# Side-chain substitutions in a minibinder against 6-carboxy-5,6,7,8-tetrahydropterin synthase

The target was bacterial 6-carboxy-5,6,7,8-tetrahydropterin synthase.

Target sequence: MYELRVRAWFSAAHNLRQYRGKCEALHGHNYRVEVAVRGKELGAGGMLMDFGDLKAILRDILGNFDHRYLNEVPPFDVQEPSCENIARWISEEVQKRLPPGLKVFEVTVWESEDTASSFLAEP

Starting binder sequence: GLREEERELERKKKELHRRYLRINKIIERHLLEEIREIRKRGSGEEAQREIRRKRREYKEIFELFPGSYPEDLREIEEEIEEVRRRMR

A model of the two together, with the target as the first chain:
Amino acid sequence: MYELRVRAWFSAAHNLRQYRGKCEALHGHNYRVEVAVRGKELGAGGMLMDFGDLKAILRDILGNFDHRYLNEVPPFDVQEPSCENIARWISEEVQKRLPPGLKVFEVTVWESEDTASSFLAEP
Amino acid sequence: GLREEERELERKKKELHRRYLRINKIIERHLLEEIREIRKRGSGEEAQREIRRKRREYKEIFELFPGSYPEDLREIEEEIEEVRRRMR
Repeated sequence: MYELRVRAWFSAAHNLRQYRGKCEALHGHNYRVEVAVRGKELGAGGMLMDFGDLKAILRDILGNFDHRYLNEVPPFDVQEPSCENIARWISEEVQKRLPPGLKVFEVTVWESEDTASSFLAEP
Repeated sequence: GLREEERELERKKKELHRRYLRINKIIERHLLEEIREIRKRGSGEEAQREIRRKRREYKEIFELFPGSYPEDLREIEEEIEEVRRRMR
């Protein structure tokens, strides 16, 4: 079993709508995102896939949120734009774009240097 | 081709600028609403102190987008210049 990890960043603003019984104040973050992808078989060049290709997939997905107010961007126009929900959404979107035989294992989203949430895909 | 690549990069550059303008307007609207709510609750020194605190908090939010914009813009401009170099 092999694993690749890539990182990318985006900047966005959000507020949680239902926190402590009311809307949270507006927050902004430079989000750091790390994606772990696993597979059993190496292909061309002894690689699961090209790091550049995986990073491009991630950057394309994050481009939907970059420099935006998340609360007006699907799916966060109806879901809370929490770090947990962002991580899960990214995991699902990356999985759709992966070559056959590769699985997302983990997506970690850092909303600050000290705080992060991870979505762990089921084995 | 190279011409299509250049046009796509120019569209991305324009979109980044448009998003920058929109996000700043949204942040400003939220700040003004918070200030308005503070003023409904009272006036005087305590309200002014709370307003100054909110302005500082929102300044940090505004700075995320100007702070990242030069880097994001520079990356796109470098890609455009590379494509143009290949077209020469």

All structures and binding effects described here were predicted rather than measured, and may be mistaken.

## 1. Round 1: I23L and R74E

I23, in the binder's first helix, packed against target loop residues R68 and Y69, while R74, in the second helix, made no stable contact. The predicted verdict on I23L with R74E was an equivalent binder, so the starting design remained the reference. L23 kept target Y69 and exchanged R68 for H67, suggesting that either isomer could fill this space.

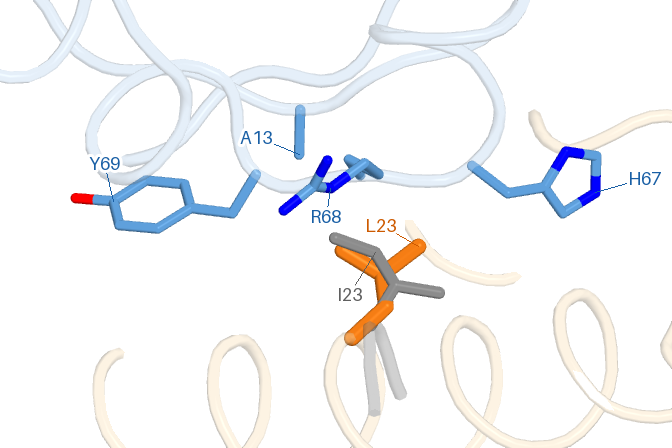
I23L beside target A13, H67, R68 and Y69, with the old side chain in gray, the new one in orange and target residues in blue. These views use one predicted model apiece and draw its polar contacts as dashes; the text goes by what most predictions agree on, which may be fewer bonds.

## 2. Round 2: R22H, I26V, E37A and P66A

Binder R22 formed a salt bridge with target E72, and I26 rested on target Y69; E37 and P66 had no steady partners. Together, the substitutions improved predicted binding and gave a new reference. H22 hydrogen-bonded to target E72, and V26 retained Y69. Binder H30 switched from packing on target Y69 to hydrogen-bonding with it, and L64 reached target N30. Shorter side chains may have let the helix settle better, although no substitution was isolated.

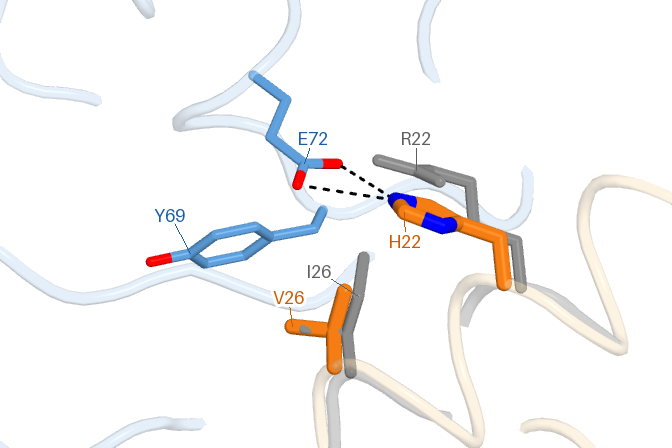
I26V and R22H with target Y69 and E72.

## 3. Round 3: I23V and L64H

Binder I23 lay against target R68 and Y69, and L64 covered target strand residues G28, H29 and N30. Predicted affinity fell sharply relative to the reference. V23 retained only target R68 and H64 only G28, while hydrogen bonds from binder H30 and S68 disappeared. A smaller side chain at one site and a more polar one at the other probably weakened the packing.

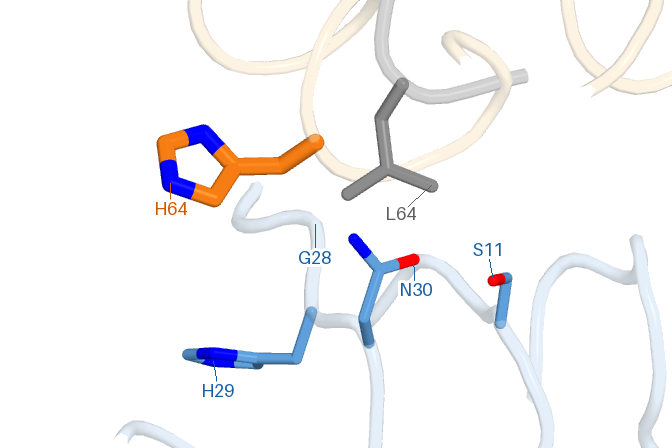
L64H with target S11, G28, H29 and N30.

## 4. Round 4: H22K, I23R and K54F

Binder H22 hydrogen-bonded to target E72, I23 packed on target R68 and Y69, and K54 grazed target A25. The variant was flagged as probably far looser than the reference, and no reliable bound arrangement emerged. Position 22 had previously accommodated a positive charge, so the likelier problem was I23R, which put one in a packed site beside target R68.

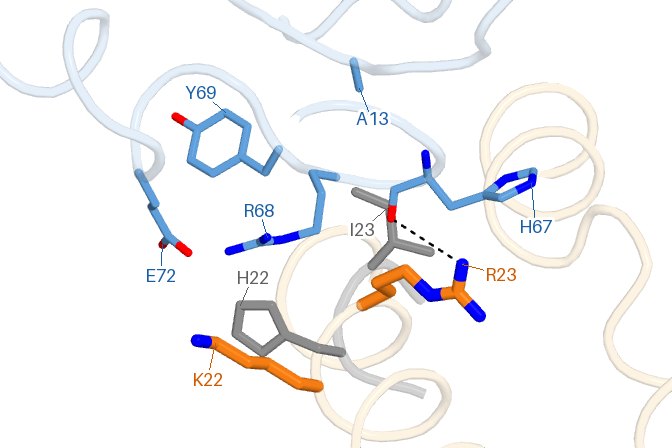
I23R and H22K with target A13, H67, R68, Y69 and E72.

## 5. Round 5: I27D and H30N

Binder I27 and H30 both packed on target L26, and H30 also hydrogen-bonded to target Y69. With these substitutions, engagement was expected to be severely impaired. The binder could not be placed with confidence. Short polar side chains, especially a charged aspartate, would plausibly make poor cover for the target's leucine.

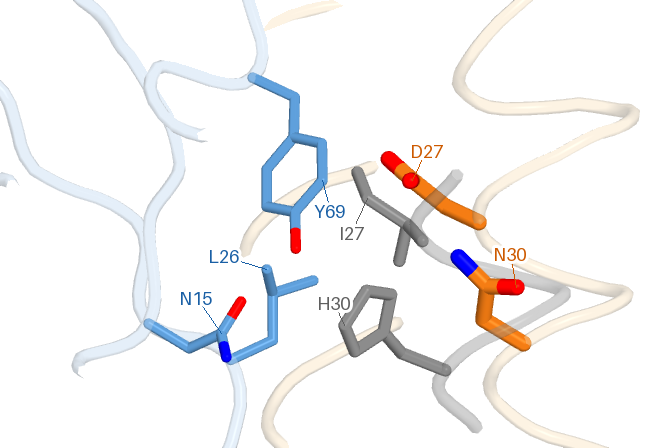
H30N and I27D laid onto the earlier design's pose, with target N15, L26 and Y69.

## 6. Round 6: R19K, I61Y and D72N

Binder R19 hydrogen-bonded to the backbone of target G63 and D66, I61 packed on target L26 and H27, and D72 brushed target H67. The computed verdict was a greatly impaired binder. K19 lost the bond to target G63, and N72 had no steady contact. Y61 extended to target G28, but binder I27 and Y58 left target L26, so the bulky ring may have displaced its neighbours.

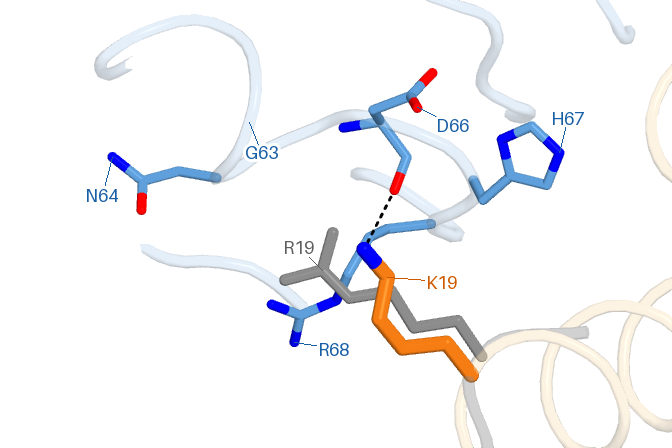
R19K with target G63, N64, D66, H67 and R68.

## 7. Round 7: I23L, K25E, I27T and E77K

Binder I23 contacted target R68 and Y69, and I27 contacted target L26; K25 and E77 had no lasting partners. This combination worsened predicted binding considerably. L23 added target H67, but T27 scarcely reached L26. Since I23L had been tolerated in round 1, suspicion fell on the smaller, polar threonine, though the charge reversals could also have contributed.

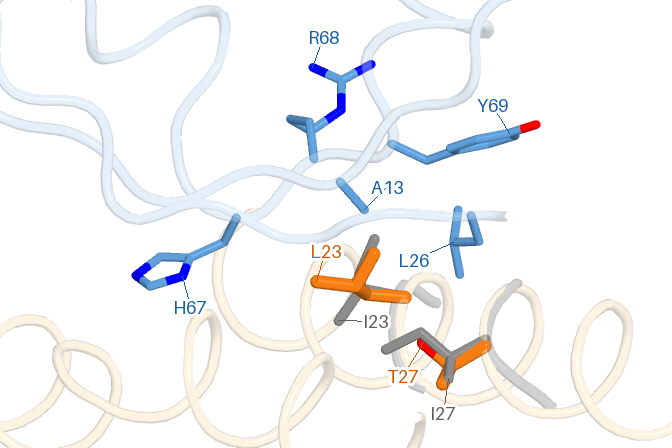
I23L and I27T with target A13, L26, H67, R68 and Y69.

## 8. Round 8: L64F and D72S

Binder L64 lay across target G28, H29 and N30, while D72 only skimmed target H67. Modelled affinity increased, and the variant became the reference. F64 covered the same residues, and S72 lay lightly against target D66 and H67. Binder L16, I23 and F65 gained packing on target H67, A13 and G28, respectively, although I23 lost Y69 and I61 lost H27. A flat ring may have suited the surface at the target's glycine, and serine may have relieved repulsion from target D66.

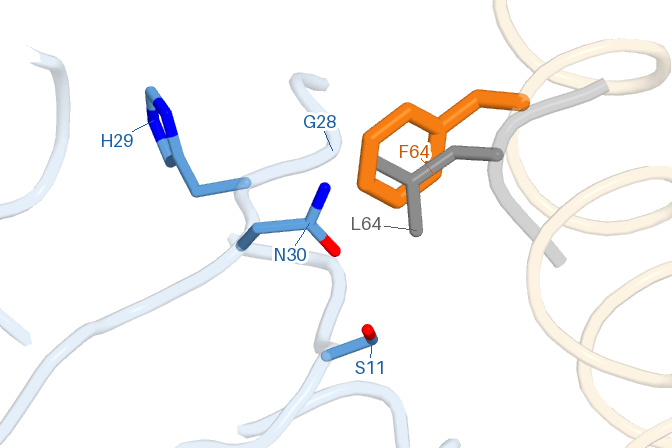
L64F with target S11, G28, H29 and N30.

## 9. Round 9: I23L, I61L and F62G

Binder I23 now packed on target A13 and R68, and I61 on target L26; F62 made no stable contact. The variant was flagged as probably tighter and replaced the reference. L23 moved onto target H67 and Y69, and L61 added target H27. Binder K12 formed a salt bridge with target D60, binder Y69 met target H67, and E71 met target W9. Some contacts lapsed, including binder I27 on target L26. The broader interface suggested a small repositioning that could not be assigned to one substitution.

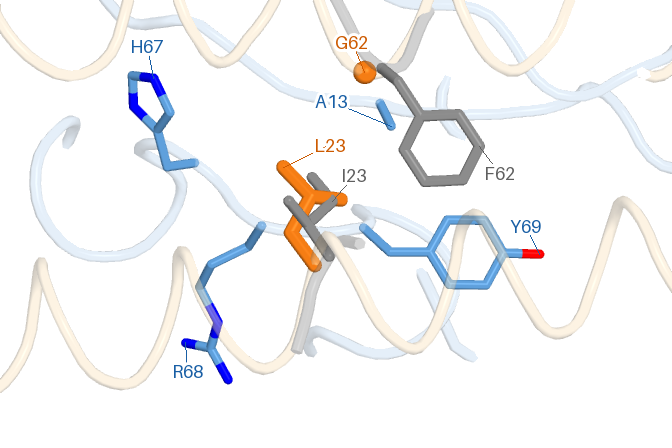
I23L and F62G with target A13, H67, R68 and Y69.

## 10. Round 10: V26A, Y58F and L61E

Binder V26 rested on target Y69, Y58 on target L26, and L61 on target L26 and H27. If these substitutions were adopted, the prediction was for much poorer engagement. A26 kept its partner and E61 hydrogen-bonded to the target G28 backbone, but neither F58 nor E61 held target L26. Replacing nonpolar cover with a carboxylate probably cost more than the bond returned.

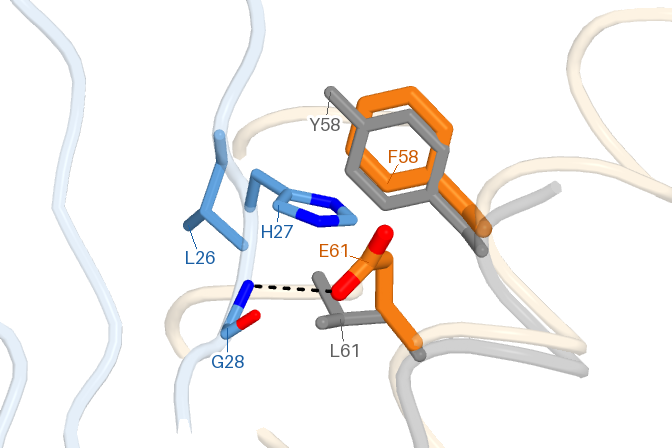
L61E and Y58F with target L26, H27 and G28.

## 11. Round 11: I27Q and R29F

Binder I27 now only grazed target L26, and R29 lay at the margin of target Y69 and E72. The predicted verdict was an impaired binder. Q27 packed on target L26, while F29 found no partner. Binder R19 and H22 gained contacts, but L61 lost target H27, and binder F65 and Y69 stopped packing on target H67. These mixed changes offered no clear explanation.

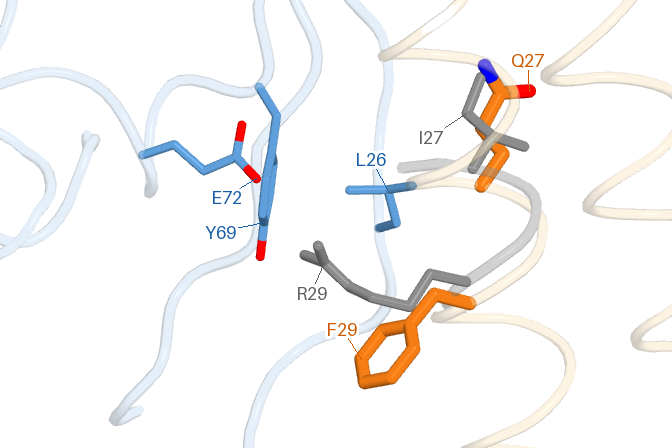
I27Q and R29F with target L26, Y69 and E72.

## 12. Round 12: L16V, H22N, V26I and Y58E

Binder L16 packed on target H67, H22 hydrogen-bonded to target E72, V26 touched target Y69, and Y58 touched target L26. Taken together, the substitutions worsened computed binding. V16 and I26 kept their partners, whereas N22 and E58 lost theirs. Removing a hydrogen bond and an aromatic contact was the simplest explanation.

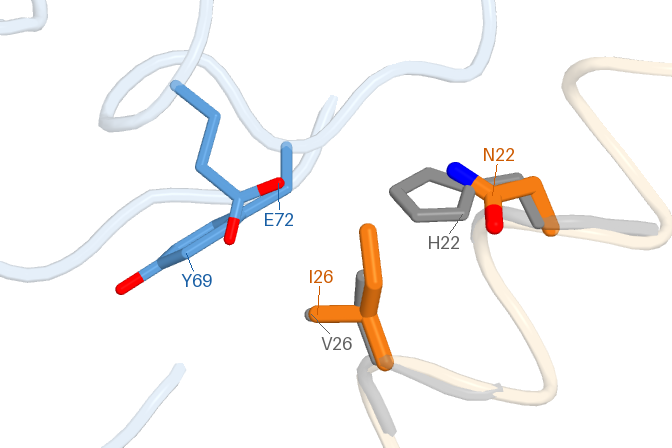
V26I and H22N with target Y69 and E72.

## 13. Round 13: L23E, V26A, F64Y and F65Y

Binder L23 packed on target H67 and Y69, V26 on Y69, and F64 on target G28 through N30. F65 contacted target S11, A12, A13, G28 and H67. Predicted affinity dropped far below the reference, and no credible complex was obtained. A carboxylate and extra hydroxyls were probably hard to bury in these closely packed sites, although their effects were not separated.

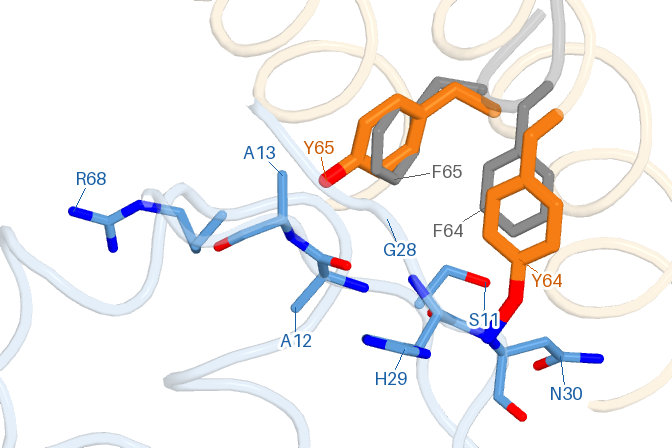
F65Y and F64Y with target S11, A12, A13, G28, H29, N30 and R68.

## 14. Round 14: R19Q, E34S and E79K

Binder R19 hydrogen-bonded to target N64 and the G63 backbone, despite lying against the like-charged target R68. E34 brushed target A25, and E79 formed a salt bridge with target R59. The variant was flagged as probably looser than the reference. Q19 bonded to the target D66 backbone instead, and S34 and K79 had no steady contacts. Losing the arginine's bonds and reversing the charge facing target R59 were both plausible causes.

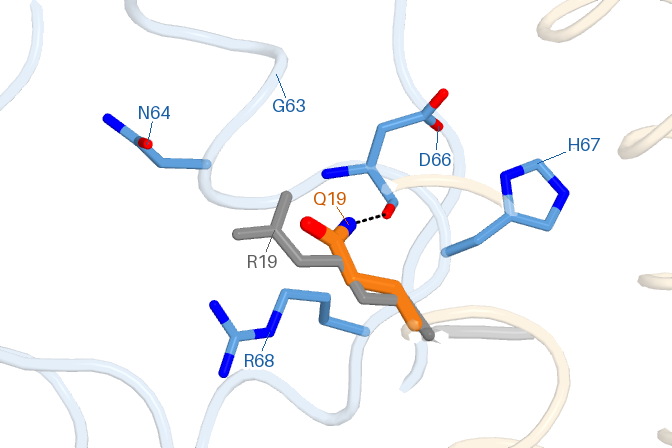
R19Q with target G63, N64, D66, H67 and R68.

## 15. Round 15: R19K and V26L

Binder R19 bonded to target G63 and N64, and V26 packed on target Y69. With this pair, engagement was expected to be impaired. K19 kept the G63 bond but not the N64 bond, suggesting that an amine could not replace the broader guanidinium group. L26 of the binder still met target Y69, but may have disturbed binder H30, which lost its hydrogen bond there.

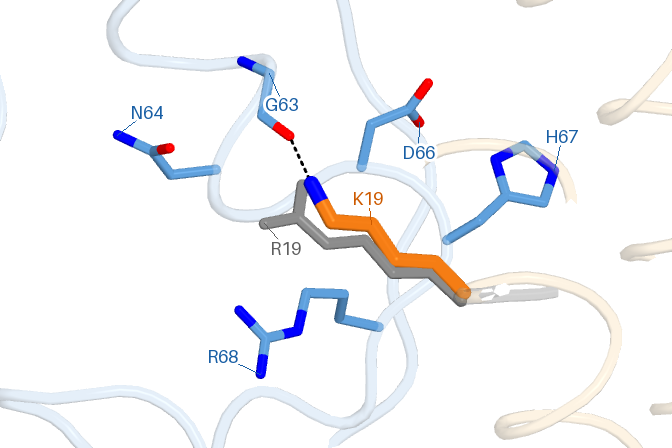
R19K with target G63, N64, D66, H67 and R68.

## 16. Round 16: Y20A, L23A and K54M

Binder L23 packed on target H67 and Y69, while Y20 and K54 lightly touched target H67 and A25, respectively. The modelled verdict was a severely impaired binder. Both alanines only skimmed target H67, and M54 had no partner. Binder F65 lost target S11 and G28, and the E79 salt bridge broke. Truncation probably left a gap against the target loop that shifted the second helix too.

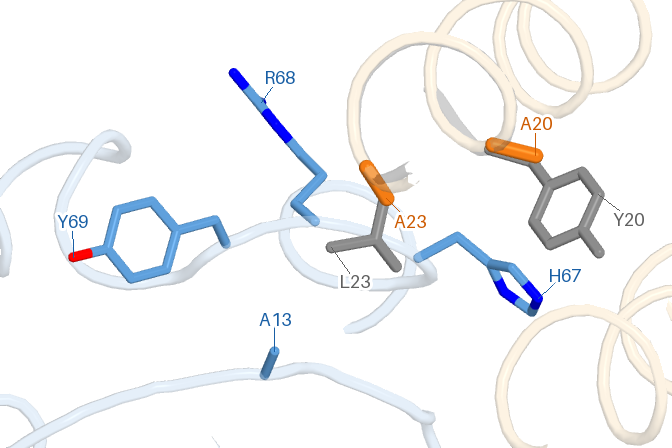
L23A and Y20A with target A13, H67, R68 and Y69.

## 17. Round 17: I27L, L61N, F64M and E79A

Binder I27 grazed target L26, L61 packed on target L26 and H27, F64 covered target G28 through N30, and E79 paired with target R59. This set worsened predicted binding. Binder L27 packed on target L26, and M64 kept the ring's partners. N61 traded packing for hydrogen bonds to the target L26 and G28 backbone, and A79 lost the salt bridge. As in round 10, polar bonds at position 61 seemed insufficient compensation.

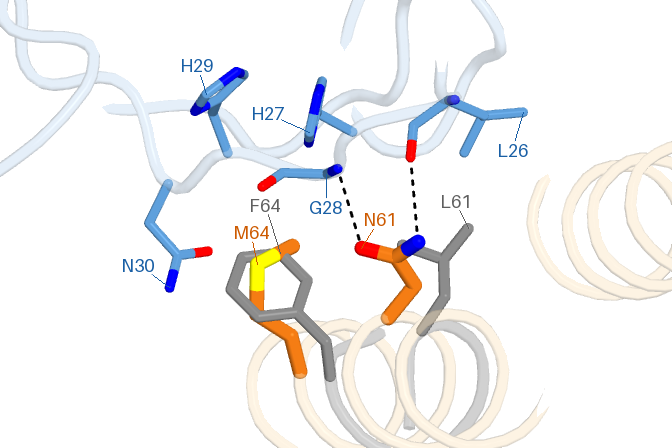
F64M and L61N with target L26, H27, G28, H29 and N30.

## 18. Round 18: R19Y, L23I, E71D and E75V

Binder R19 bonded to target G63 and N64, and L23 packed on target H67 and Y69. E71 and E75 lay against target W9, with E75 also hydrogen-bonding to it. Computed affinity decreased relative to the reference. Y19 packed on target H67 and R68 and bonded to R68, while I23 exchanged target Y69 for R68. D71 hardly reached target W9, and V75 packed there without a hydrogen bond. The new packing apparently did not repay the lost interactions.

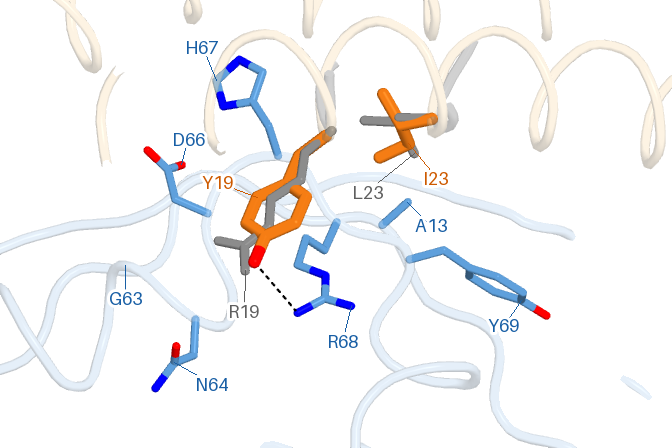
R19Y and L23I with target A13, G63, N64, D66, H67, R68 and Y69.

## 19. Round 19: V26P, F64M and E79K

Binder V26 touched target Y69, F64 covered target G28 through N30, and E79 paired with target R59. The variant was flagged as probably much looser than the reference. P26 and M64 retained their partners, but K79 lost the salt bridge, binder H22 lost target E72, and L61 lost target H27. Proline, which lacks a backbone amide hydrogen, may have distorted the first helix.

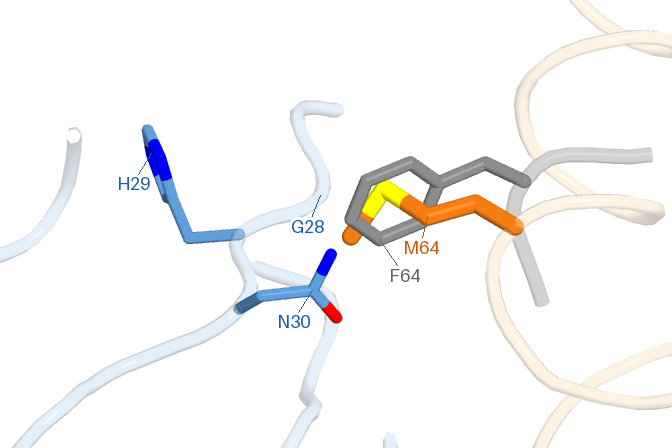
F64M with target G28, H29 and N30.

## The final design and what the predictions favored

The best design was the round 9 reference, which carried R22H, I23L, I26V, E37A, I61L, F62G, L64F, P66A and D72S. It had a confidently modelled interface and was predicted to bind far better than the starting design.

Final binder sequence: GLREEERELERKKKELHRRYLHLNKVIERHLLEEIRAIRKRGSGEEAQREIRRKRREYKELGEFFAGSYPESLREIEEEIEEVRRRMR

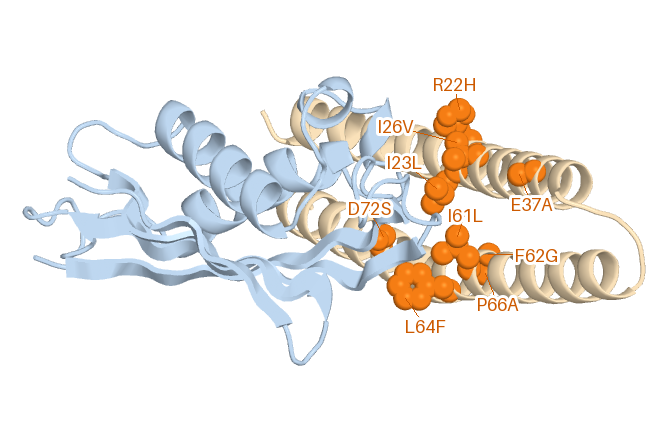
The whole final complex, with the target in pale blue, the binder in pale orange and side chains that differ from the start as orange spheres.

Because substitutions always came in groups, preferences at single positions remained inferences. The predictions favored a nonpolar centre: binder L23 and V26 against the target's H67–Y69 loop, Y58 and L61 on target L26 with I27 nearby, and F64 and F65 across the target strands at G28–N30 and S11–A13.

Around that centre, they favored polar groups with specific partners. Binder R19 reached target G63 and N64, H22 reached target E72, H30 reached target Y69, and E75 reached target W9. Serines at binder positions 68 and 72 bonded to target H67 and D66, while binder K12 and E79 complemented target D60 and R59.

The predictions argued against small or charged side chains at binder position 23, polar ones at 27 and 61, and proline at 26. Designs that replaced R19, exchanged either central phenylalanine or removed the negative charge at 79 also fared worse.